# An antibody Fv against UPF0235 protein S225a_22320

The target is UPF0235 protein S225a_22320 from Candidatus Brocadiales.

Target sequence: MIIIREVDGGVIVSVKVQPNASKDRVVGMHADQIKIAVTVAPEKGKANKAVIKVLSRLLGIKNSDIQIISGETSRDKKVFIKNISEEDINRVI

Starting Fv, numbered sequentially along each chain: VH: QVQLLESGAVLARPGTSVKISCKASGFSLIDYTMHWVKQRPGQGLEWIGGNNLNKRKIMYDPKFQGRVTITADTSTSTVFMELSSLRSEDTAVYYCARDNGLSLDYWGQGTLVTVSS VL: DIQMTQSPSSLSASVGDRVTITCKASQDIENGISWYQQKPEKAPKSLIYYAAKLEDGVPSRFSGSGSGTDYTLTISSLQPEDFATYYCLQQYSSLMTFGGGTKVEIK

The predicted pose of the binder on its target:
Amino acid sequence: MIIIREVDGGVIVSVKVQPNASKDRVVGMHADQIKIAVTVAPEKGKANKAVIKVLSRLLGIKNSDIQIISGETSRDKKVFIKNISEEDINRVI
Amino acid sequence: QVQLLESGAVLARPGTSVKISCKASGFSLIDYTMHWVKQRPGQGLEWIGGNNLNKRKIMYDPKFQGRVTITADTSTSTVFMELSSLRSEDTAVYYCARDNGLSLDYWGQGTLVTVSS
Amino acid sequence: DIQMTQSPSSLSASVGDRVTITCKASQDIENGISWYQQKPEKAPKSLIYYAAKLEDGVPSRFSGSGSGTDYTLTISSLQPEDFATYYCLQQYSSLMTFGGGTKVEIK
């Protein structure tokens, strides 16, 4: 089960990044995290940009509404998503 | 160039009401929660309440429930706070602040309300 | 509601000193804390969000740390412009609460 925390401005979600994948996509749930595959190598913030892009397309929102707030250099990240509810996340996963 | 511009200082008598405004520019009110914060002279910050315009939900600190009304007019990009039954302890600076969901990232300049005895 | 106990209430320091300010929450707030600086006659300014993230334009001598109930704001080398009052705010709950504030004075 994903750990999603609703806050007054959006949600905070736990993400696990799988780098060097064949395509950028949401893989599914893994150990209470949203697992996101990205094609880029895990370096110089490229994975972070790919994670934001995947979530932006999935949710139909701007990149600027998605912010990595923890784990910028880790495969385990916390991501803030502005003006999105837990229900909105659950509809697309 | 996000800006929050509050209305001018107010001198009020006990038992009356005051309504102060906060005009927002550089962003859309519906994308944010707007808060009001009180600070008595020489004292700390105290949250009054907030209006989440995206969810159309208003929350108040219980200490202010029943005396404060927070409203907004999105057509003028303005939020308001009305405080009724004024007392001497309501003499304070009142700030409006924008909440991005993680912090209060922009603040108004503050409105001094003085309740004369 | 969630109580935020900020300490110390005041401190005296010299330019170049390392300053630490703490906030203790009455329950786990999961990094839902932000820190503010306020100079006399001015509105507060946001410094730190989500316990440890610097707001844009905030000098790197400011840092935040902590987890659970215990959080710290650190100024690694105090500058003249840093003499101010500092506040924490929890936003874990919709009923937000500020800490009592810490006045940092020149000595």

Every structure here, and every gain, loss or lack of change in binding, is a computational estimate rather than a measurement.

## The target's Asp8 loop and nearby strands

Mutant 1. True or false: compared with the starting design, VH N52D/D99N changes predicted binding very little.

Result: True. VH Asn52 hydrogen-bonds to the backbone and side chain of target Asp8, while VH Asp99 holds a like charge nearby. The mutations swap these roles: Asn99 makes the bonds and Asp52 brings the charge, so the repulsion probably just moves. The starting design stays.

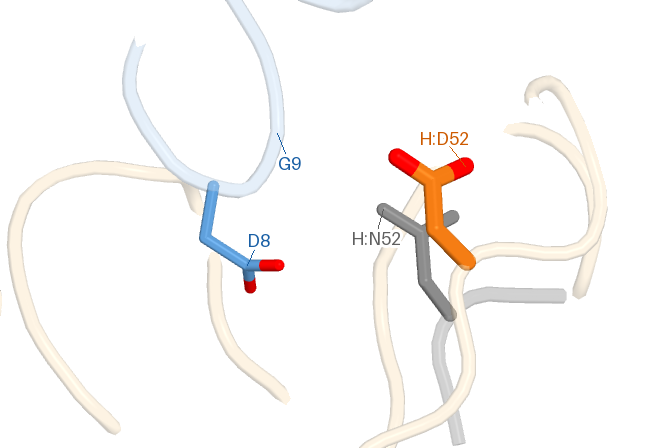
VH N52D beside target Asp8 and Gly9, with the old side chain gray, the new one orange and target residues blue. Each close-up shows one of several predicted models, with close polar atoms joined by dashes; some don't hold up in repeat predictions, and the text doesn't count them.

Mutant 2. What happens to binding with VH N54H and VL K53R?

Result: It is predicted to improve. VH His54 rests against target Asn83, as asparagine did. VL Arg53 keeps lysine's packing on target Ile69 and salt bridge to Glu72, and adds hydrogen bonds to the backbone of target Ile68 and Ile69. Arginine's extra donors plausibly explain the gain, though neither mutation is tested alone. Both carry forward into the best design so far.

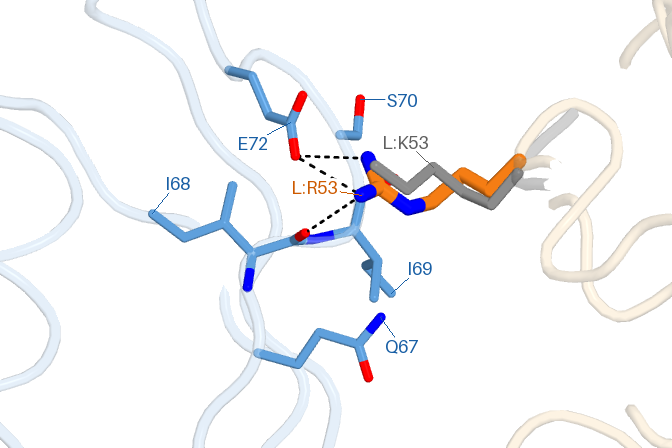
VL K53R beside target Ile68, Ile69 and Glu72.

Mutant 3. Before VH N52T and VL Y92F go on an order sheet, do they hurt binding?

Result: Yes, predicted binding suffers greatly. VH Thr52 hardly reaches target Asp8, and VH Thr33 and Lys55 also lose their hydrogen bonds to it, although VL Ser94 gains one. VL Phe92 still lies against target Arg5, but the salt bridge from VL Glu30 to that arginine disappears. Either disruption could contribute.

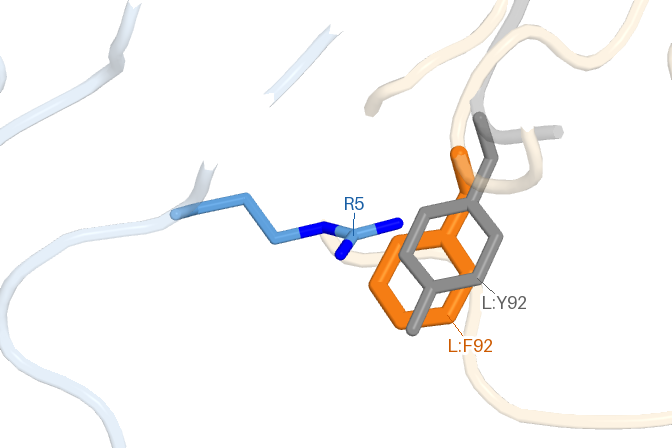
VL Y92F beside target Arg5.

## CDR-H3 and its neighbours

Mutant 4. True or false: compared with the best design so far, VH D99Q/N100K changes binding very little.

Result: False; predicted binding deteriorates sharply. Glutamine removes the like charge near target Asp8, and lysine replaces an asparagine that only grazes target Phe80 and Lys82. The mutant has no reliably modelled position on the target. The longer side chains may fit CDR-H3 poorly, but no contacts confirm this.

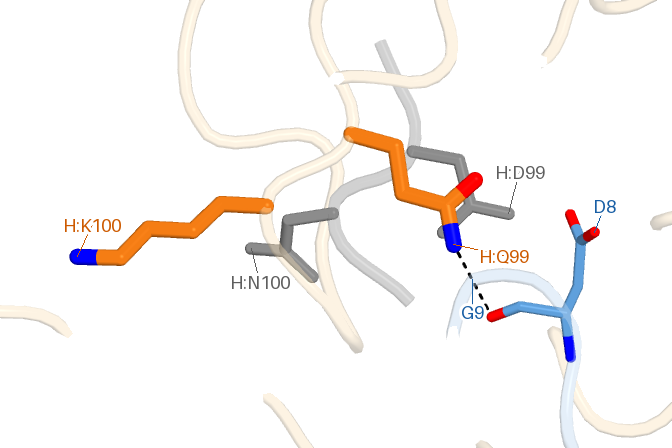
VH D99Q/N100K with target Asp8 and Gly9.

Mutant 5. What happens to binding if we go with VH D99K/G101W?

Result: It gets much weaker in the prediction, and no dependable complex emerges. Lysine could in principle pair with target Asp8. However, VH Gly101 lies just within reach of target Val7, Gly9 and Phe80, where tryptophan may find no room. The two effects cannot be separated.

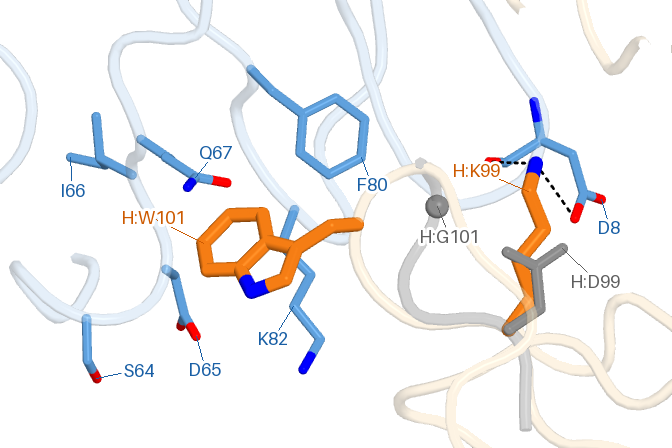
VH D99K/G101W with target residues including Asp8, Gln67, Phe80 and Lys82.

Mutant 6. Would VH T33H with VL Y50L hurt binding?

Result: Yes, predicted binding suffers badly, and the binding geometry becomes uncertain. VH Thr33 had hydrogen-bonded to target Asp8, while VL Tyr50 covered target Ile12 and Ile69. Histidine may not reproduce the small hydroxyl's bond, and leucine lacks the ring's broad face.

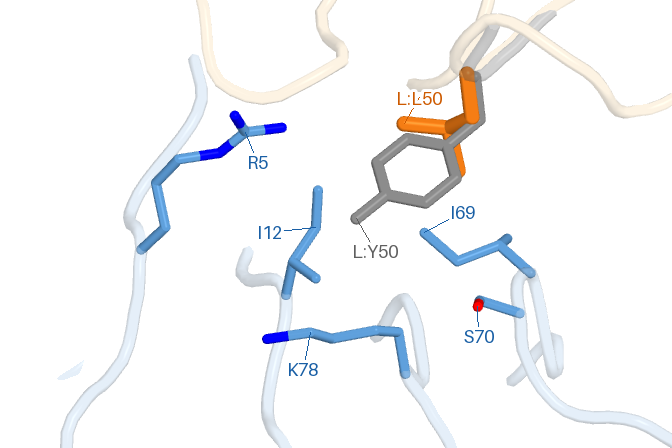
VL Y50L laid onto the earlier design's pose, near target Arg5, Ile12 and Ile69.

Mutant 7. True or false: VH Y32S/G101A makes little difference to binding.

Result: False; predicted binding falls steeply, with no trustworthy placement of the Fv. Serine removes the ring that lay against target Lys82. Alanine adds only a methyl near target Val7, Gly9 and Phe80, but that could crowd them or disfavor a loop shape that glycine allows.

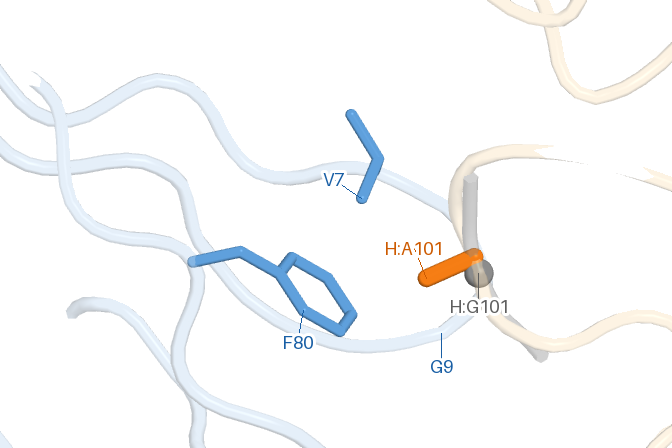
VH G101A laid onto the earlier design's pose, near target Val7, Gly9 and Phe80.

## The CDR-L2 region and the VH loops

Mutant 8. What happens to binding with VH D31A and VL Y49H?

Result: Predicted binding gets weaker. VH Ala31 keeps the hydrogen bonds to target Lys82 and Asn83, which come from its backbone. VL His49 bonds to target Gln67, as tyrosine did. These contacts do not explain the decline.

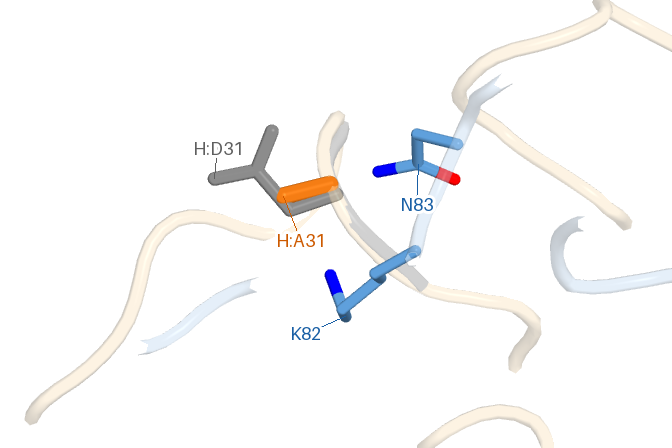
VH D31A beside target Lys82 and Asn83.

Mutant 9. Before VL Y49W is ordered, does it hurt binding?

Result: Yes, predicted binding suffers severely, and the complex cannot be modelled with confidence. This framework tyrosine hydrogen-bonds to Gln67 on a target strand. Tryptophan is bulkier and places its donor differently, so it may not fit where tyrosine and histidine both make the bond.

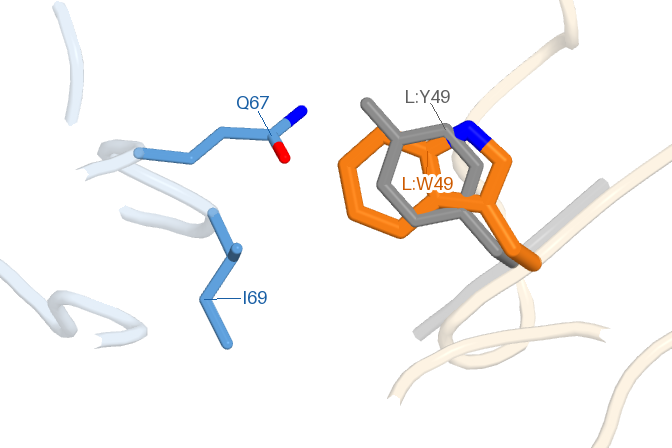
VL Y49W with target Gln67 and Ile69.

Mutant 10. True or false: VH D99T with VL Y50H leaves binding nearly unchanged.

Result: False; computed binding deteriorates greatly, leaving no clear binding mode. Threonine removes the charge near target Asp8 but branches close to the backbone. Histidine, smaller and more polar than tyrosine, probably suits target Ile12 and Ile69 less well. Either could be responsible.

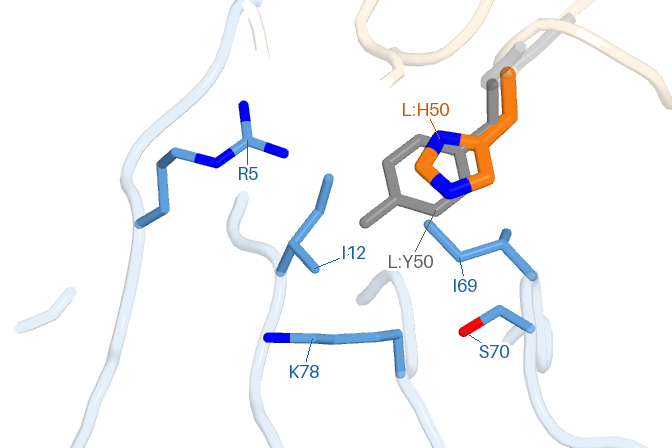
VL Y50H with target residues including Ile12 and Ile69.

Mutant 11. What happens to binding if we choose VH K55Y and VL R53Y?

Result: It is predicted to get far weaker, with no settled arrangement of the complex. VH Lys55 had bonded to the backbone of target Asp8, and VL Arg53 had engaged target Ile68, Ile69 and Glu72. Both flexible cations become neutral rings, which probably cannot reproduce those interactions.

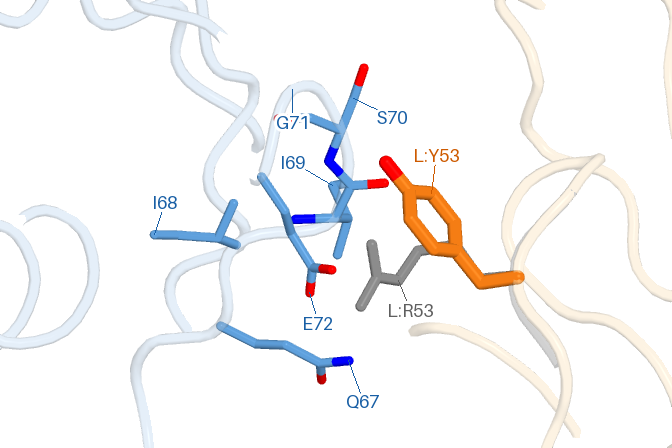
VL R53Y laid onto the earlier design's pose, along target Gln67 to Glu72.

Mutant 12. Does VH Y32L/T33S hurt binding?

Result: Yes, modelled binding suffers heavily. VH Leu32 loses tyrosine's steady contact with target Lys82, and the VH Asp31 backbone lets go of that lysine too. VH Ser33 still bonds to target Asp8, but VH Asn52 no longer does. New bonds from VH Leu53 to target Asp8 and from VH His54 to target Val7 suggest a shifted fit that fails to compensate.

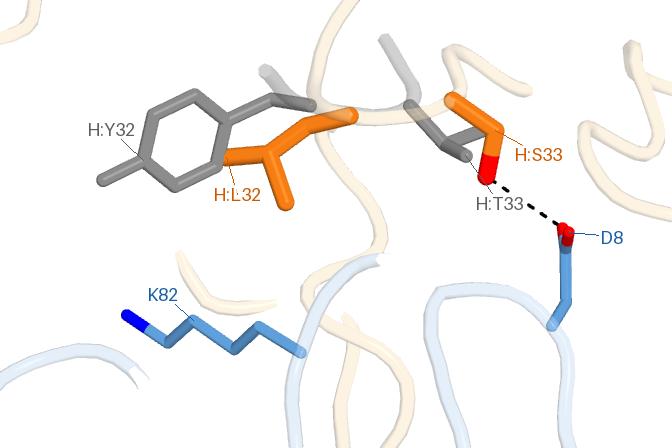
VH Y32L/T33S beside target Asp8 and Lys82.

Mutant 13. True or false: VL R53Y alone changes binding very little.

Result: False; predicted binding drops sharply, and the Fv's placement is again uncertain. This mutation is therefore damaging even without VH K55Y. Lysine and arginine at VL position 53 both form a salt bridge with target Glu72, which tyrosine cannot, so a long, positive side chain appears important.

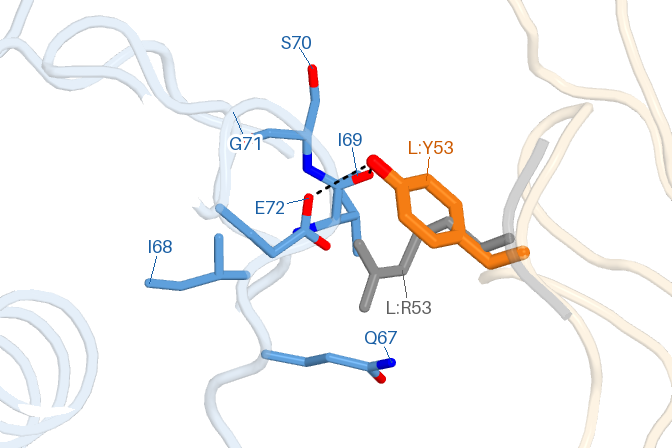
VL R53Y with target Gln67 to Glu72.

Mutant 14. What happens to binding with VH T33F/G101S?

Result: Predicted binding gets much weaker, and no convincing complex forms. Phenylalanine's side chain cannot replace threonine's hydrogen bond to target Asp8, and serine adds bulk near target Val7, Gly9 and Phe80. Each replacement of VH Gly101 has fared badly, though always alongside another mutation.

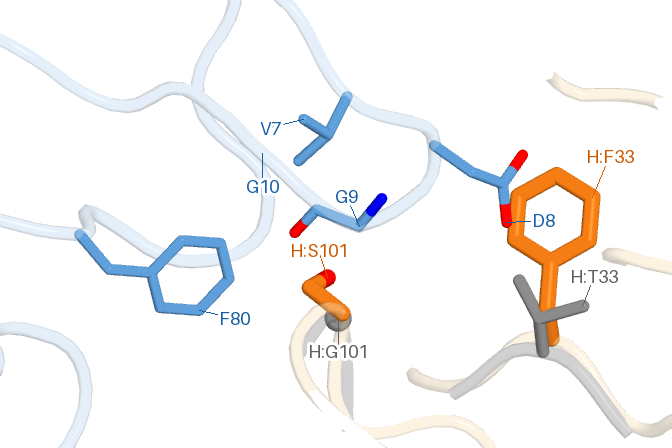
VH T33F/G101S laid onto the earlier design's pose, near target Val7 to Gly10 and Phe80.

## Loops facing the target's N-terminal strands

Mutant 15. Before VH N52R and VL I29D go on an order sheet, do they hurt binding?

Result: Yes, predicted binding suffers greatly. VH Arg52 forms a salt bridge with target Asp8, but the bonds from VH Asn52 and Lys55 to that residue's backbone are gone, and Lys55 pairs with target Glu6 instead. VL Asp29 bonds through its backbone to target Arg5, which isoleucine only brushed. Charge pairing may be a poor substitute for the lost hydrogen bonds, or losing isoleucine may unsettle CDR-L1.

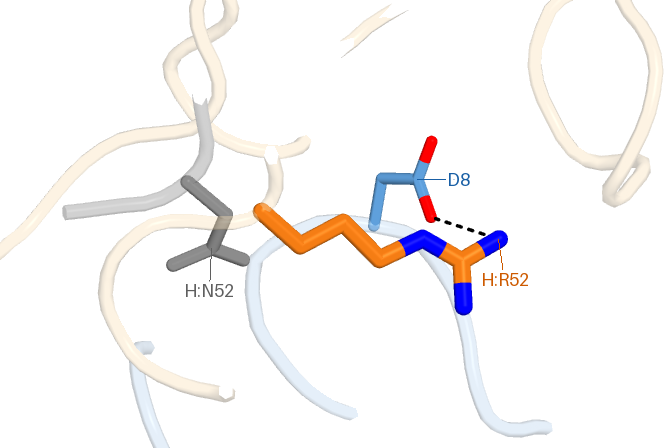
VH N52R beside target Asp8.

Mutant 16. True or false: compared with the best design so far, VL G32L changes binding very little.

Result: False; predicted binding improves. VL Gly32 has no lasting contact with the target, whereas leucine reaches target Val7 and Ile12. Covering these hydrophobic strand residues probably outweighs the lost contact between VH Leu102 and target Ile69. The gain belongs to this single mutation, which carries forward.

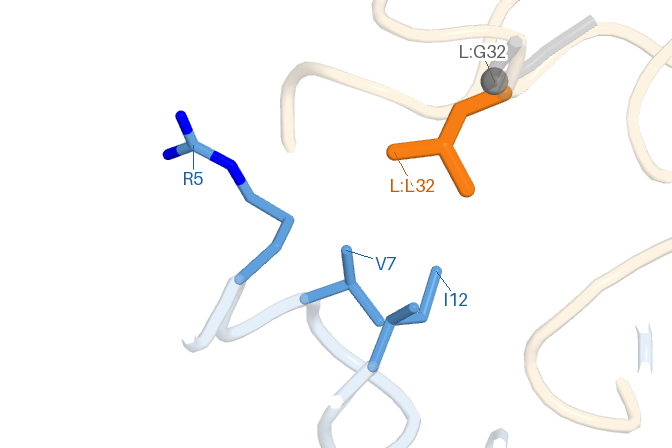
VL G32L beside target Arg5, Val7 and Ile12.

Mutant 17. What happens to binding if we go with VH K57R and VL Y92L?

Result: It is predicted to improve. Neither lysine nor arginine at VH position 57 steadily touches the target. VL Leu92 stays against target Arg5 but gives up tyrosine's hydrogen bond. VH Lys55 gains a salt bridge to target Glu6, this time keeping its bond to the Asp8 backbone. That may help, though neither mutation can be credited alone. Both carry forward.

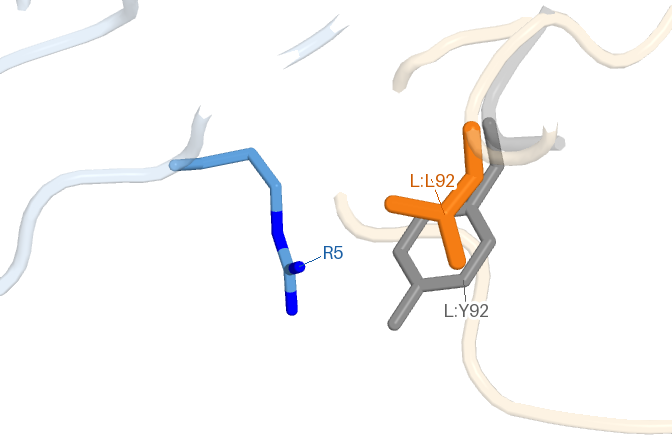
VL Y92L beside target Arg5.

## The whole interface

The best design overall is mutant 17, carrying VH N54H/K57R and VL G32L/K53R/Y92L. It is predicted to bind far better than the start, with a confidently modelled interface.

Final Fv: VH: QVQLLESGAVLARPGTSVKISCKASGFSLIDYTMHWVKQRPGQGLEWIGGNNLHKRRIMYDPKFQGRVTITADTSTSTVFMELSSLRSEDTAVYYCARDNGLSLDYWGQGTLVTVSS VL: DIQMTQSPSSLSASVGDRVTITCKASQDIENLISWYQQKPEKAPKSLIYYAARLEDGVPSRFSGSGSGTDYTLTISSLQPEDFATYYCLQQLSSLMTFGGGTKVEIK

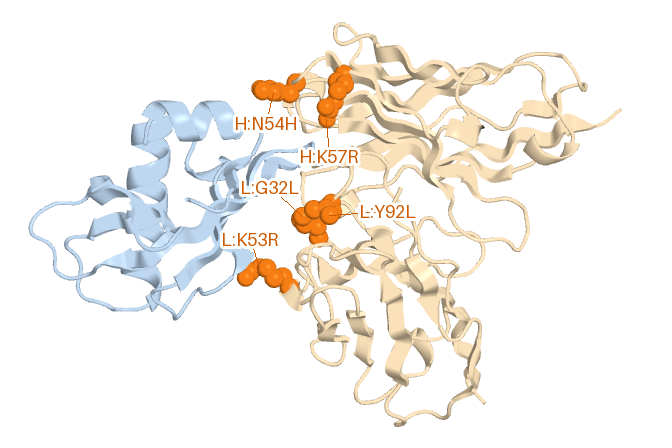
The final complex, with the target pale blue, the binder pale orange and side chains that differ from the start as orange spheres.

The predictions favor hydrogen-bond donors around target Asp8: VH Thr33, Asn52 and Lys55, the last also pairing with target Glu6. They favor a long cation at VL position 53, with arginine reaching both target Glu72 and the Ile68 and Ile69 backbone. The target's hydrophobic patch of Ile12, Ile69 and Phe80 suits VL Leu32, VL Tyr50 and VH Leu102, and Leu32 provides the one gain traced to a single mutation.

Around these, VL Glu30 and Leu92 offer target Arg5 an opposite charge and a nonpolar surface, and VL Tyr49 bonds to target Gln67. The VH Asp31 backbone and the rings of VH Tyr32 and His54 meet target Lys82 and Asn83.

The predictions argue most directly against VL Y49W and R53Y. Paired mutations also caution against enlarging VH Gly101, replacing VH Tyr32 or VL Tyr50, and putting a ring at VH position 33. Better charge matching to target Asp8 is not enough by itself: no mutant replacing VH Asp99 improves predicted binding.